The starting design was a 115-residue nanobody directed at thymidylate kinase from a Planctomycetota bacterium. All structures and binding effects described here were calculated, not measured.

Target sequence: MAQFIVIEGIDGAGTSTQARRLAEALRDAGREVRETFEPTDGPVGLLIRSMLRKTEPPLPDPKAAKRLFARLFAADRHHHLHKPDDGVLSCLAANRDVVAARYVLSSLAYEGDDAIEQAFVLAQNAEFPTPDLTVYLDCPVSLALDRIRARGQTVELFENEAKLARVRAGYERALSGYPGVVLRLDAARAPEELTQDILSQIAR

Starting nanobody: QVQLQESGGGLVQAGGSLRLSCAASGSISGRQIYTWYRQAPGKQREWVATMNSEGETQYASSVEGRFTLSRDNAKNTVYLQMNSLKPEDTAVYYCNLVTWKGPYWGQGTQVTVSS

Co-folded model of the target and the binder:
């Protein structure tokens, strides 16, 4: 059976790297695999990225702006799941594994700051399928910052550190009571070891 | 599937109290976020109070200090204790439960506060 596998973690945790490594390893094992990510390169995903590149929020009320993003990420996810040919559901139906960097847990971690916003985000995403496996890359904030800087990105240290810490706490809340299968890995370990642990979990 | 049943509404004089109940039946597991909303005739639905799985609560400013959420996990029931009721609290009160499987809504219970 084709598997839907999602890699989650804060920025700098290595989600894109592990998605790529896992997809390559599955292909080397003879599988058909679609490597993908959210926000996507689709029309909604491009709109999200366009908004995130701006220094000003899309709306003056911060709560309204976060809800706009929560709705946009859910819309991008809906399109990603349902688009023909290379959408997640089409791939799975064609017996192709899907490895995605980020999915519903990202929306809870980034947008679910308090109880009412958690309810809002969950309701926006409630009908979407649960992955067969979610890999959570648990990354300390200091390591994530070091990795972001090594990519040559400019970082406003205080703001980005506080944001990474808030999102990391958001992941812990989102994982609590999550009904899907989760493999939690220490992101400080060598990338090769992480990929091997994921493969061992899938082989079971 | 999950079903929600509200109860405890009714007619009460200003300054009085009511306790609303939202009982959930069916298969419920994992994250459970209960929210009360209310809707007065001719007005938009208004958020009242929310309790997440960790027991953290959040209230609208119009009810904070007067309304209290609590729950009984053994009964899968959330309570909204409403004290110092005012005529402007008159509305149909709706219970909403959000889980990983979806949002669920009750049919509502009428609260009427007379002056």
């Amino acid at each position: 059976m084709a598997q839907f596998i999602v890699i989650e973690g804060i920025d700098g945790a290595g989600t894109s790297t592990q998605a790529r490594r896992l997809a390559e390893a599955l292909r080397d094992a003879g599988r058909e695999v679609r490597e993908t990510f959210e926000p996507t390169d689709g029309p909604v995903g491009l709109l999200i990225r366009s908004m995130l590149r701006k220094t000003e929020p899309p709306l003056p009320d911060p709560k309204a702006a976060k809800r706009l993003f929560a709705r946009l990420f859910a819309a991008d996810r809906h399109h990603h799941l349902h688009k023909p040919d290379d959408g997640v559901l089409s791939c799975l139906a064609a017996n192709r594994d899907v490895v995605a960097a980020r999915y519903v847990l990202s929306s809870l971690a980034y947008e679910g700051d308090d109880a009412i916003e958690q309810a809002f985000v969950l309701a926006q995403n409630a009908e979407f399928p649960t992955p067969d496996l979610t890999v959570y890359l648990d990354c300390p904030v200091s390591l994530a910052l070091d990795r972001i800087r090594a990519r040559g990105q400019t970082v406003e240290l205080f703001e980005n550190e506080a944001k990474l810490a808030r999102v990391r706490a958001g992941y812990e809340r989102a994982l609590s009571g999550y009904p899907g299968v989760v493999l939690r890995l220490d992101a400080a370990r060598a990338p090769e070891e992480l990929t091997q642990d994921i493969l061992s979990q899938i082989a079971r | 599937q999950v079903q929600l049943q509200e109860s405890g509404g009714g007619l009460v004089q200003a300054g009085g109290s009511l306790r609303l109940s939202c009982a959930a039946s069916g298969s419920i597991s994992g994250r459970q976020i209960y929210t009360w909303y209310r809707q007065a005739p001719g007005k938009q639905r208004e958020w009242v109070a929310t309790m997440n799985s960790e027991g953290e609560t959040q209230y609208a400013s119009s009810v904070e200090g007067r309304f209290t959420l609590s729950r009984d996990n053994a009964k899968n029931t959330v309570y909204l204790q409403m004290n110092s009721l005012k005529p402007e609290d008159t509305a149909v009160y709706y219970c909403n439960l959000v889980t990983w499987k979806g949002p669920y809504w009750g049919q509502g219970t009428q609260v009427t506060v007379s002056s």

Residues are numbered sequentially along each chain, not by an antibody scheme. The nanobody sat on a largely helical patch. In CDR1, Arg31 lay against target Leu122 and hydrogen-bonded to the backbone of Arg173 and Ser176, while Ile33 covered target Gln118 and Ala119. Framework Trp47 and the CDR2 residues Thr50, Asn52 and Gln58 gathered around the target's Asp114 to Gln118. In CDR3, Val98 met target Leu122 and Ala123, and Trp100 rested among the target's Val104, Leu105, Leu108, Leu122, Tyr178 and Pro179.

## Step 1: G55E/T57A/V98I

The binder's Gly55 and Thr57 had no lasting target contacts, while Val98 touched target Leu122 and Ala123. Predicted binding was reduced, and the starting design remained the baseline. No reliable pose emerged. Isoleucine may have crowded the helix, but the three mutations could not be separated.

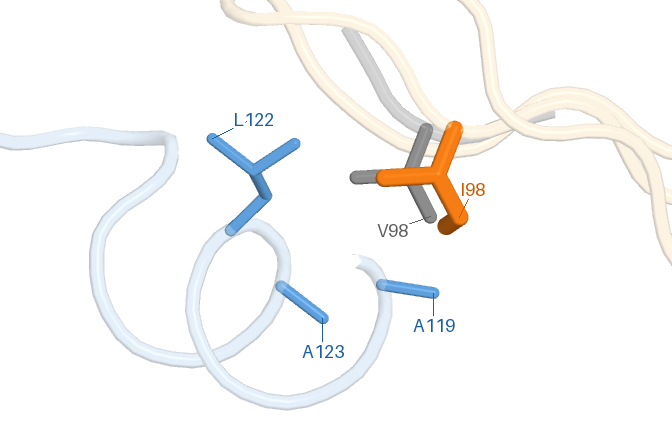
V98I beside target Ala119, Leu122 and Ala123, with the old side chain gray, the new one orange and the target's residues blue. The close-ups each come from a single predicted structure, whose polar contacts are dashed; the text follows the consensus of the predictions, so the two can differ.

## Step 2: Q58T

Gln58 hydrogen-bonded to target Asp114 and to the backbone of Ala115 and Ile116. Threonine was predicted to be damaging and was not kept. Its placement was uncertain, but the shorter side chain probably could not span those partners.

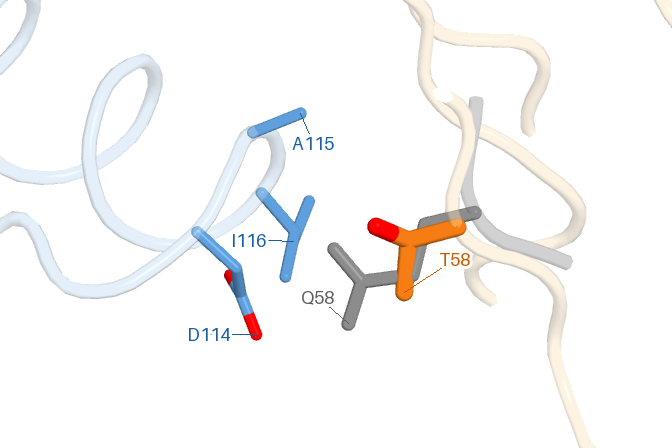
Q58T with target Asp114, Ala115 and Ile116.

## Step 3: E54L

Glu54 in CDR2 only grazed target Arg173 and Ser176. The mutation was predicted to destabilize the complex and was dropped. The variant had no dependable pose, and such faint original contacts did not explain the loss.

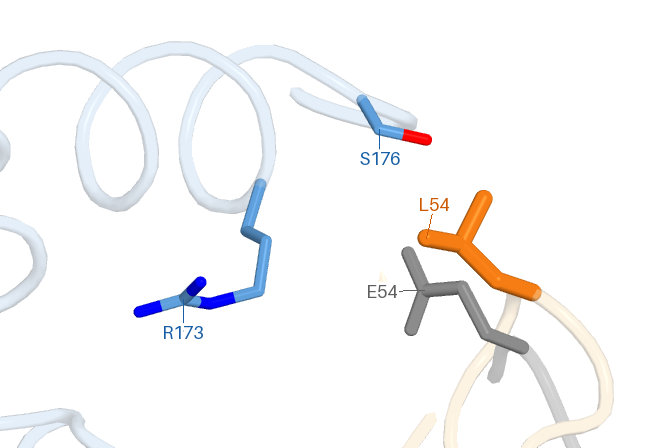
E54L near target Arg173 and Ser176.

## Step 4: R31M

Arg31 touched target Leu122 and bonded to the backbone of Arg173 and Ser176. Predicted binding was greatly improved, making this the new baseline. Met31 nestled against target Leu122, Arg173 and Ala174 and formed a backbone-to-backbone hydrogen bond with Ser176. The binder's Glu54 gained a salt bridge to Arg173, and Ile33 reached target Ala115. A neutral side chain probably suited a site lined by leucine and already near a positive charge.

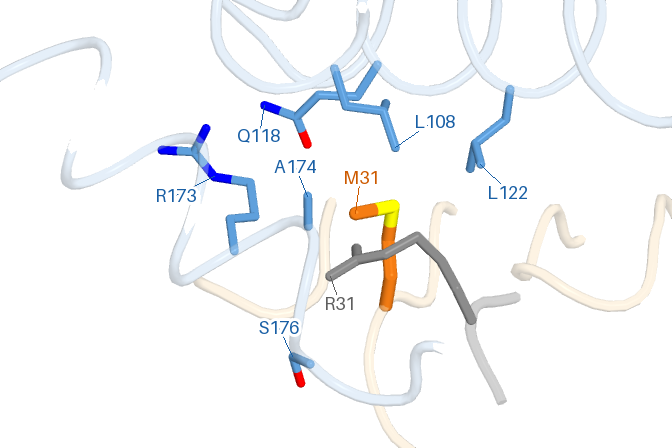
R31M among target Leu108, Leu122, Arg173, Ala174 and Ser176.

## Step 5: M31I

Met31 held the contacts just described. Isoleucine was predicted to be damaging, so methionine stayed. Ile31 made no lasting contact, the binder's Gln32 met target Leu122 instead, and Thr50 lost target Ile116. With these loop neighbors, a shorter, branched side chain apparently could not take over methionine's position.

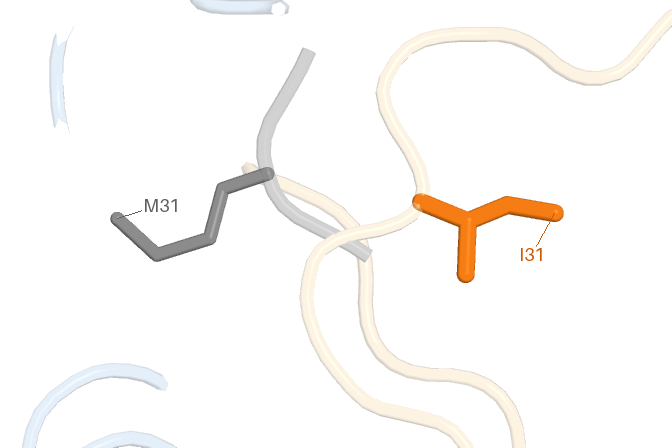
M31I, with the old binder laid onto the new pose and no target residue close enough to draw.

## Step 6: N52Q

Asn52 rested on target Ala115 and hydrogen-bonded to Gln118. Predicted binding was sharply reduced, and the mutation was discarded. No trustworthy pose was found. Glutamine keeps the amide but adds a carbon, which suggested that this site depended on exact reach.

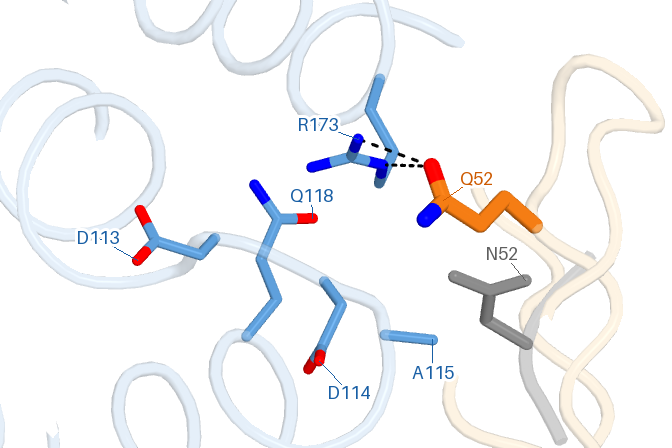
N52Q near target Asp114, Ala115 and Gln118.

## Step 7: I33G/N52D

Ile33 covered target Ala115, Gln118 and Ala119, next to where Asn52 bonded to Gln118. The pair was predicted to destabilize the complex severely and was not adopted. The pose was unresolved. Glycine removes a hydrophobic side chain, and aspartate brings negative charge toward target Asp114, so either could have been responsible.

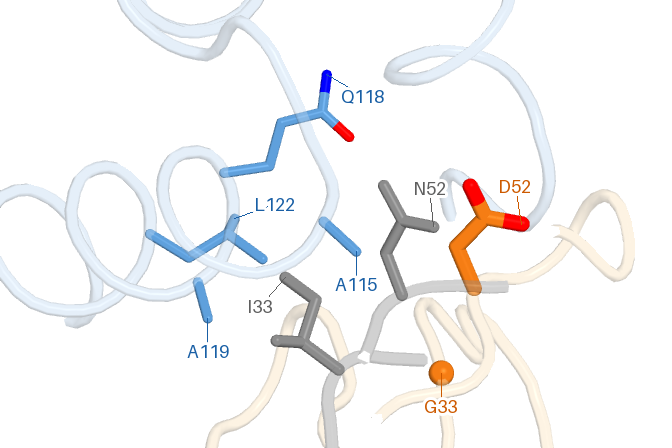
I33G/N52D with target Ala115, Gln118, Ala119 and Leu122.

## Step 8: G30L/E56K

Gly30 brushed target Ser176 and Gly177, and Glu56 skirted target Asp113, Asp114, Ala115 and Gln118. Together the mutations were predicted to be highly damaging, and the baseline stood. There was no convincing pose, and the slight original contacts did not account for so large a loss.

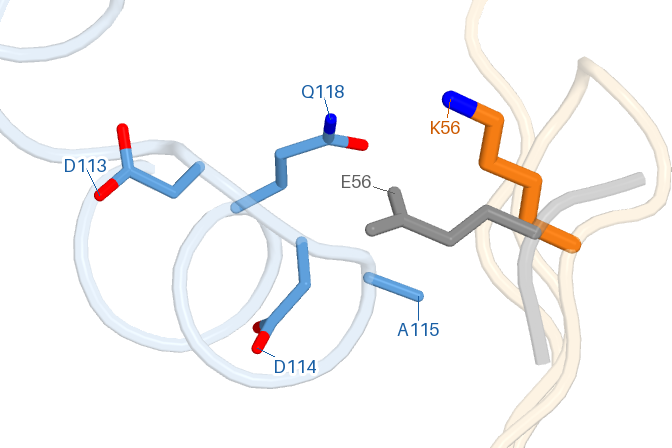
E56K near target Asp113, Asp114, Ala115 and Gln118.

## Step 9: T50I/N52L/Q58A

Thr50 touched target Ala115 and Ile116, while Asn52 and Gln58 supplied hydrogen bonds around the same stretch. Predicted binding was greatly reduced, and none of the mutations was kept. The variant could not be placed reliably. None of the new side chains can hydrogen-bond, so the polar anchoring here was probably lost.

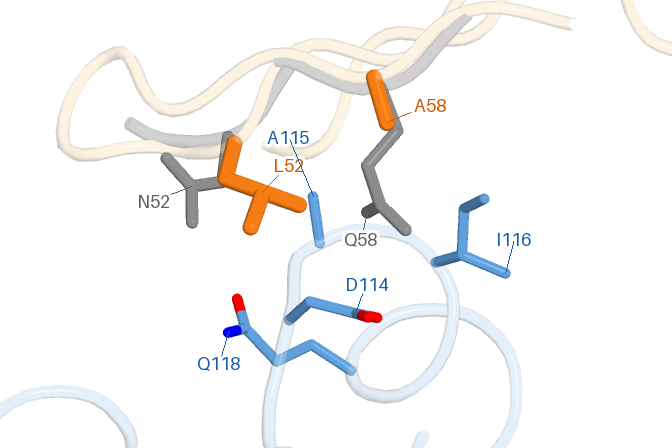
Q58A and N52L, laid onto the earlier design's pose, with target Asp114, Ala115, Ile116 and Gln118.

## Step 10: S29T/T50A/E54R

Ser29 lightly touched target Gly177, Thr50 met Ala115 and Ile116, and Glu54 formed the salt bridge with Arg173. The combination was predicted to be strongly damaging and was set aside. Thr29 had no lasting contact, Ala50 kept only Ile116, and Arg54 lay against Arg173, pairing like charges. The binder's Asn52 lost target Ala115 and Gln118, and Met31's backbone bond moved to Gly177. Repulsion and looser CDR2 packing may both have contributed.

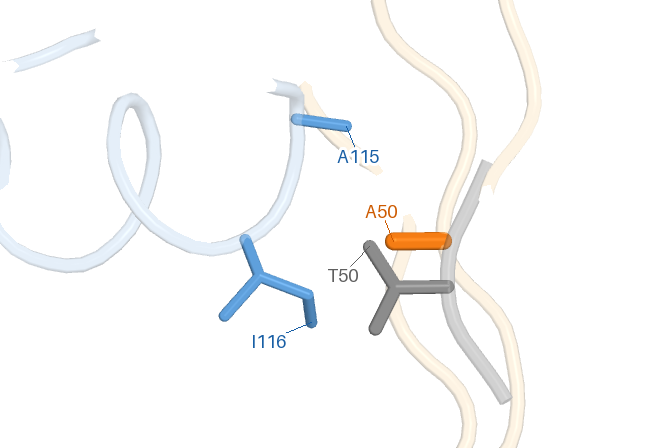
T50A beside target Ala115 and Ile116.

## Step 11: I33L

Ile33 sat against target Ala115, Gln118 and Ala119. Leucine was predicted to destabilize the complex substantially, and isoleucine was retained. No credible pose resulted. Because the two are isomers, the helix surface seemed to need a particular shape as well as hydrophobicity.

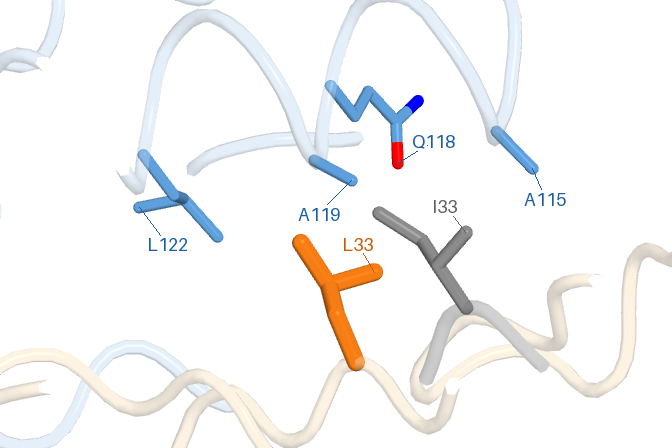
I33L with target Ala115, Gln118, Ala119 and Leu122.

## Step 12: E56R

Glu56 lay at the fringe of target Asp113, Asp114, Ala115 and Gln118. Predicted binding was heavily reduced, so the mutation was dropped. The pose was uncertain, and the contacts offered no explanation. A positive charge might look attractive near these aspartates, but neither variant carrying one here fared well.

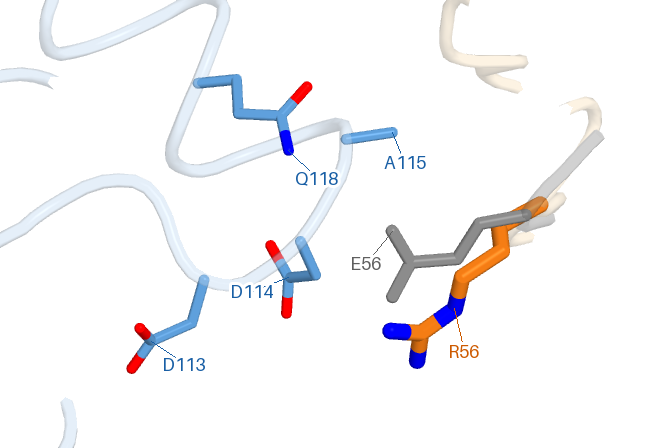
E56R near target Asp113, Asp114, Ala115 and Gln118.

## Step 13: N52T

Asn52 contacted target Ala115 and bonded to Gln118. Threonine was predicted to be very damaging and was not carried forward. It too gave no reliable pose. Its short, branched side chain probably could not reproduce the reach and bonding of asparagine's amide.

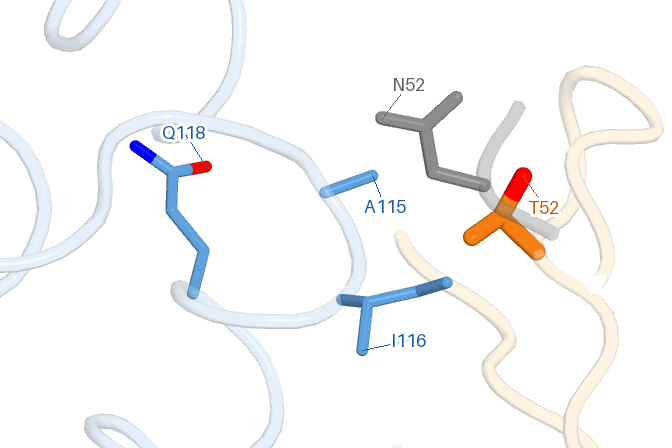
N52T with target Ala115, Ile116 and Gln118.

## Step 14: G55E/K101T

Neither Gly55 in CDR2 nor Lys101 in CDR3 touched the target consistently. The pair was predicted to be advantageous and joined Met31 in the baseline. The new residues made no lasting contacts either, leaving the gain unexplained. Both make the binder more negative, so an indirect effect through charge or loop shape was possible.

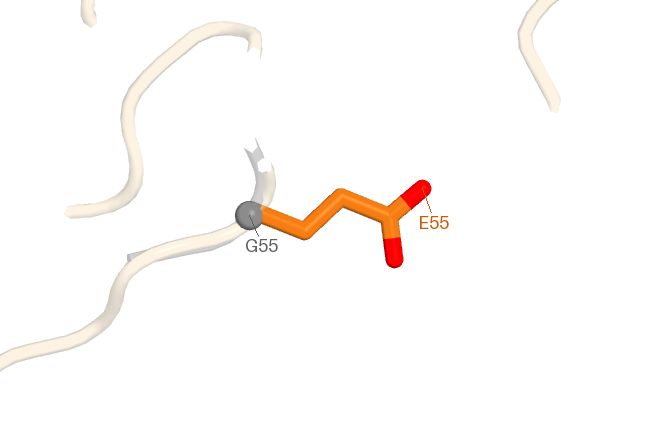
G55E, with no target residue close enough to draw.

## Step 15: S29T/I33F

Ser29 grazed target Gly177, and Ile33 covered Ala115, Gln118 and Ala119. Predicted binding was markedly reduced, and neither mutation was kept. Thr29 only brushed Gly177 and Pro179, while Phe33 traded Ala115 for Leu122. The binder's Val98 gained target Ala123, but Met31 lost Leu122 and its Ser176 bond, and Glu54 lost its salt bridge. The bulky ring may have displaced Met31, although it was not tested alone.

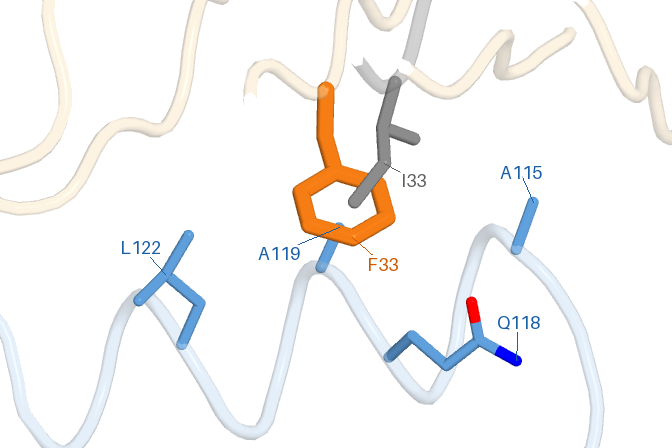
I33F against target Ala115, Gln118, Ala119 and Leu122.

## Step 16: M31I/Q32G/E54L

In this baseline, Met31 touched target Leu122 and bonded to the Ser176 backbone, Gln32 had no lasting contact, and Glu54 paired with Arg173. The combination was predicted to stabilize the complex and became the baseline.

Ile31 lay against target Gly177 with a backbone-to-backbone hydrogen bond, Gly32 made no lasting contact, and Leu54 rested on Arg173 and Ser176. The binder's Ser53 gained a hydrogen bond to target Ser176 and Val98 gained Ala123, while Ile33 lost Ala115 and Trp100 lost its packing and hydrogen bond with Ala174. M31I and E54L had each been predicted to be damaging alone on earlier baselines. Glycine's flexibility may have let CDR1 settle differently, but no variant isolated that effect.

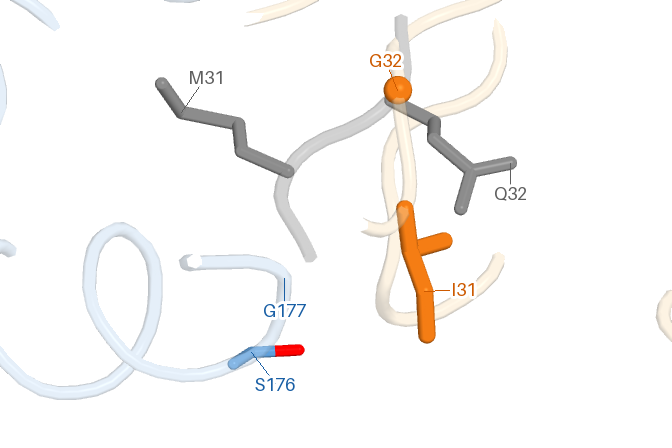
M31I and Q32G near target Ser176 and Gly177, with the old binder laid onto the new pose.

## Step 17: Y34F

Tyr34 in CDR1 had no lasting target contact. Phenylalanine was predicted to be tolerated, with binding essentially unchanged, and the baseline kept tyrosine. Phe34 also stayed clear of the target, suggesting that the hydroxyl mattered little.

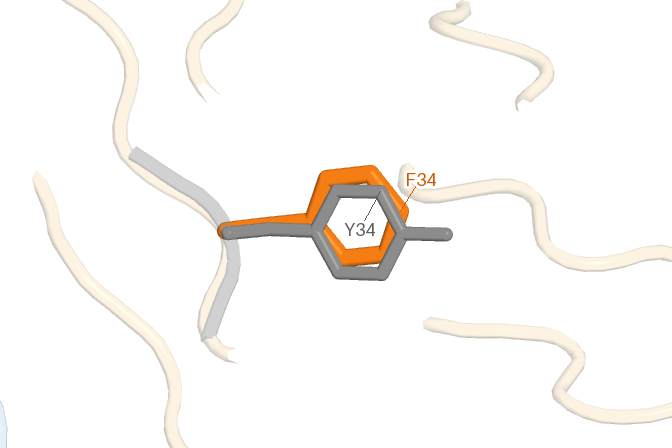
Y34F, with no target residue near enough to show.

## Step 18: Y34F/Q58K

Tyr34 lay off the interface, while Gln58 bonded to target Asp114 and the backbone of Ala115 and Ile116. Predicted binding was greatly reduced, and the baseline stood. No dependable pose was found. Since Y34F alone was tolerated, Q58K was the likely cause. Lysine might pair with Asp114, but its side chain cannot accept hydrogen bonds from the backbone as glutamine's can.

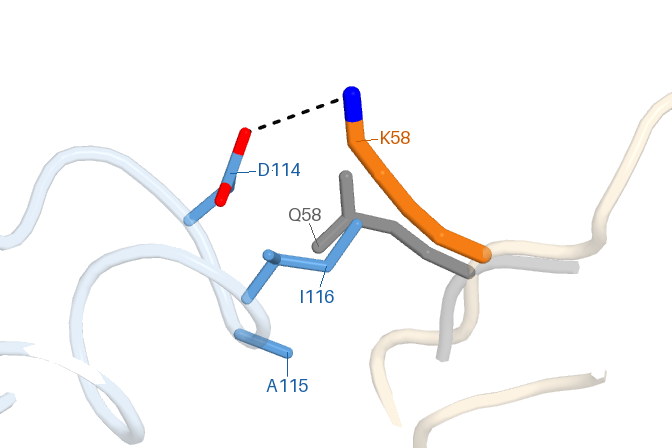
Q58K with target Asp114, Ala115 and Ile116.

## Final design

The best design came from step 16 and carried R31I/Q32G/E54L/G55E/K101T. Its predicted binding was greatly improved over the start, and its interface was modelled with confidence.

Final nanobody: QVQLQESGGGLVQAGGSLRLSCAASGSISGIGIYTWYRQAPGKQREWVATMNSLEETQYASSVEGRFTLSRDNAKNTVYLQMNSLKPEDTAVYYCNLVTWTGPYWGQGTQVTVSS

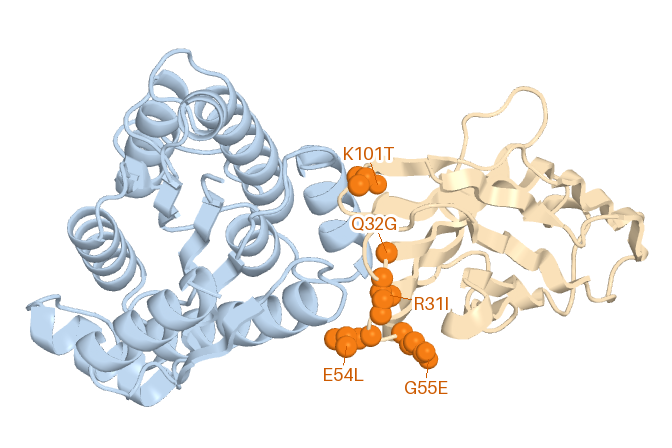
The final complex, with the target pale blue, the binder pale orange and side chains that differ from the start shown as orange spheres.

The predictions favored binder amides of the right length, Asn52 and Gln58, at the target's Asp114 to Gln118, with Ile33 fitted against Gln118 and Ala119. Every variant that altered these positions lost ground. The binder's Trp47 and Thr50 covered target Ile116, Val98 met Leu122 and Ala123, and Trp100 filled the hydrophobic patch reaching Tyr178 and Pro179, although none of these was varied alone.

Gains in predicted binding came chiefly near the target's Arg173 to Gly177. There the models favored an uncharged, hydrophobic binder residue 31: methionine alongside Glu54, or isoleucine together with Gly32 and Leu54. They argued against reshaping Ile33, shortening or replacing the amides, and placing positive charge at binder positions 31, 54, 56 or 58, even where a target aspartate lay nearby.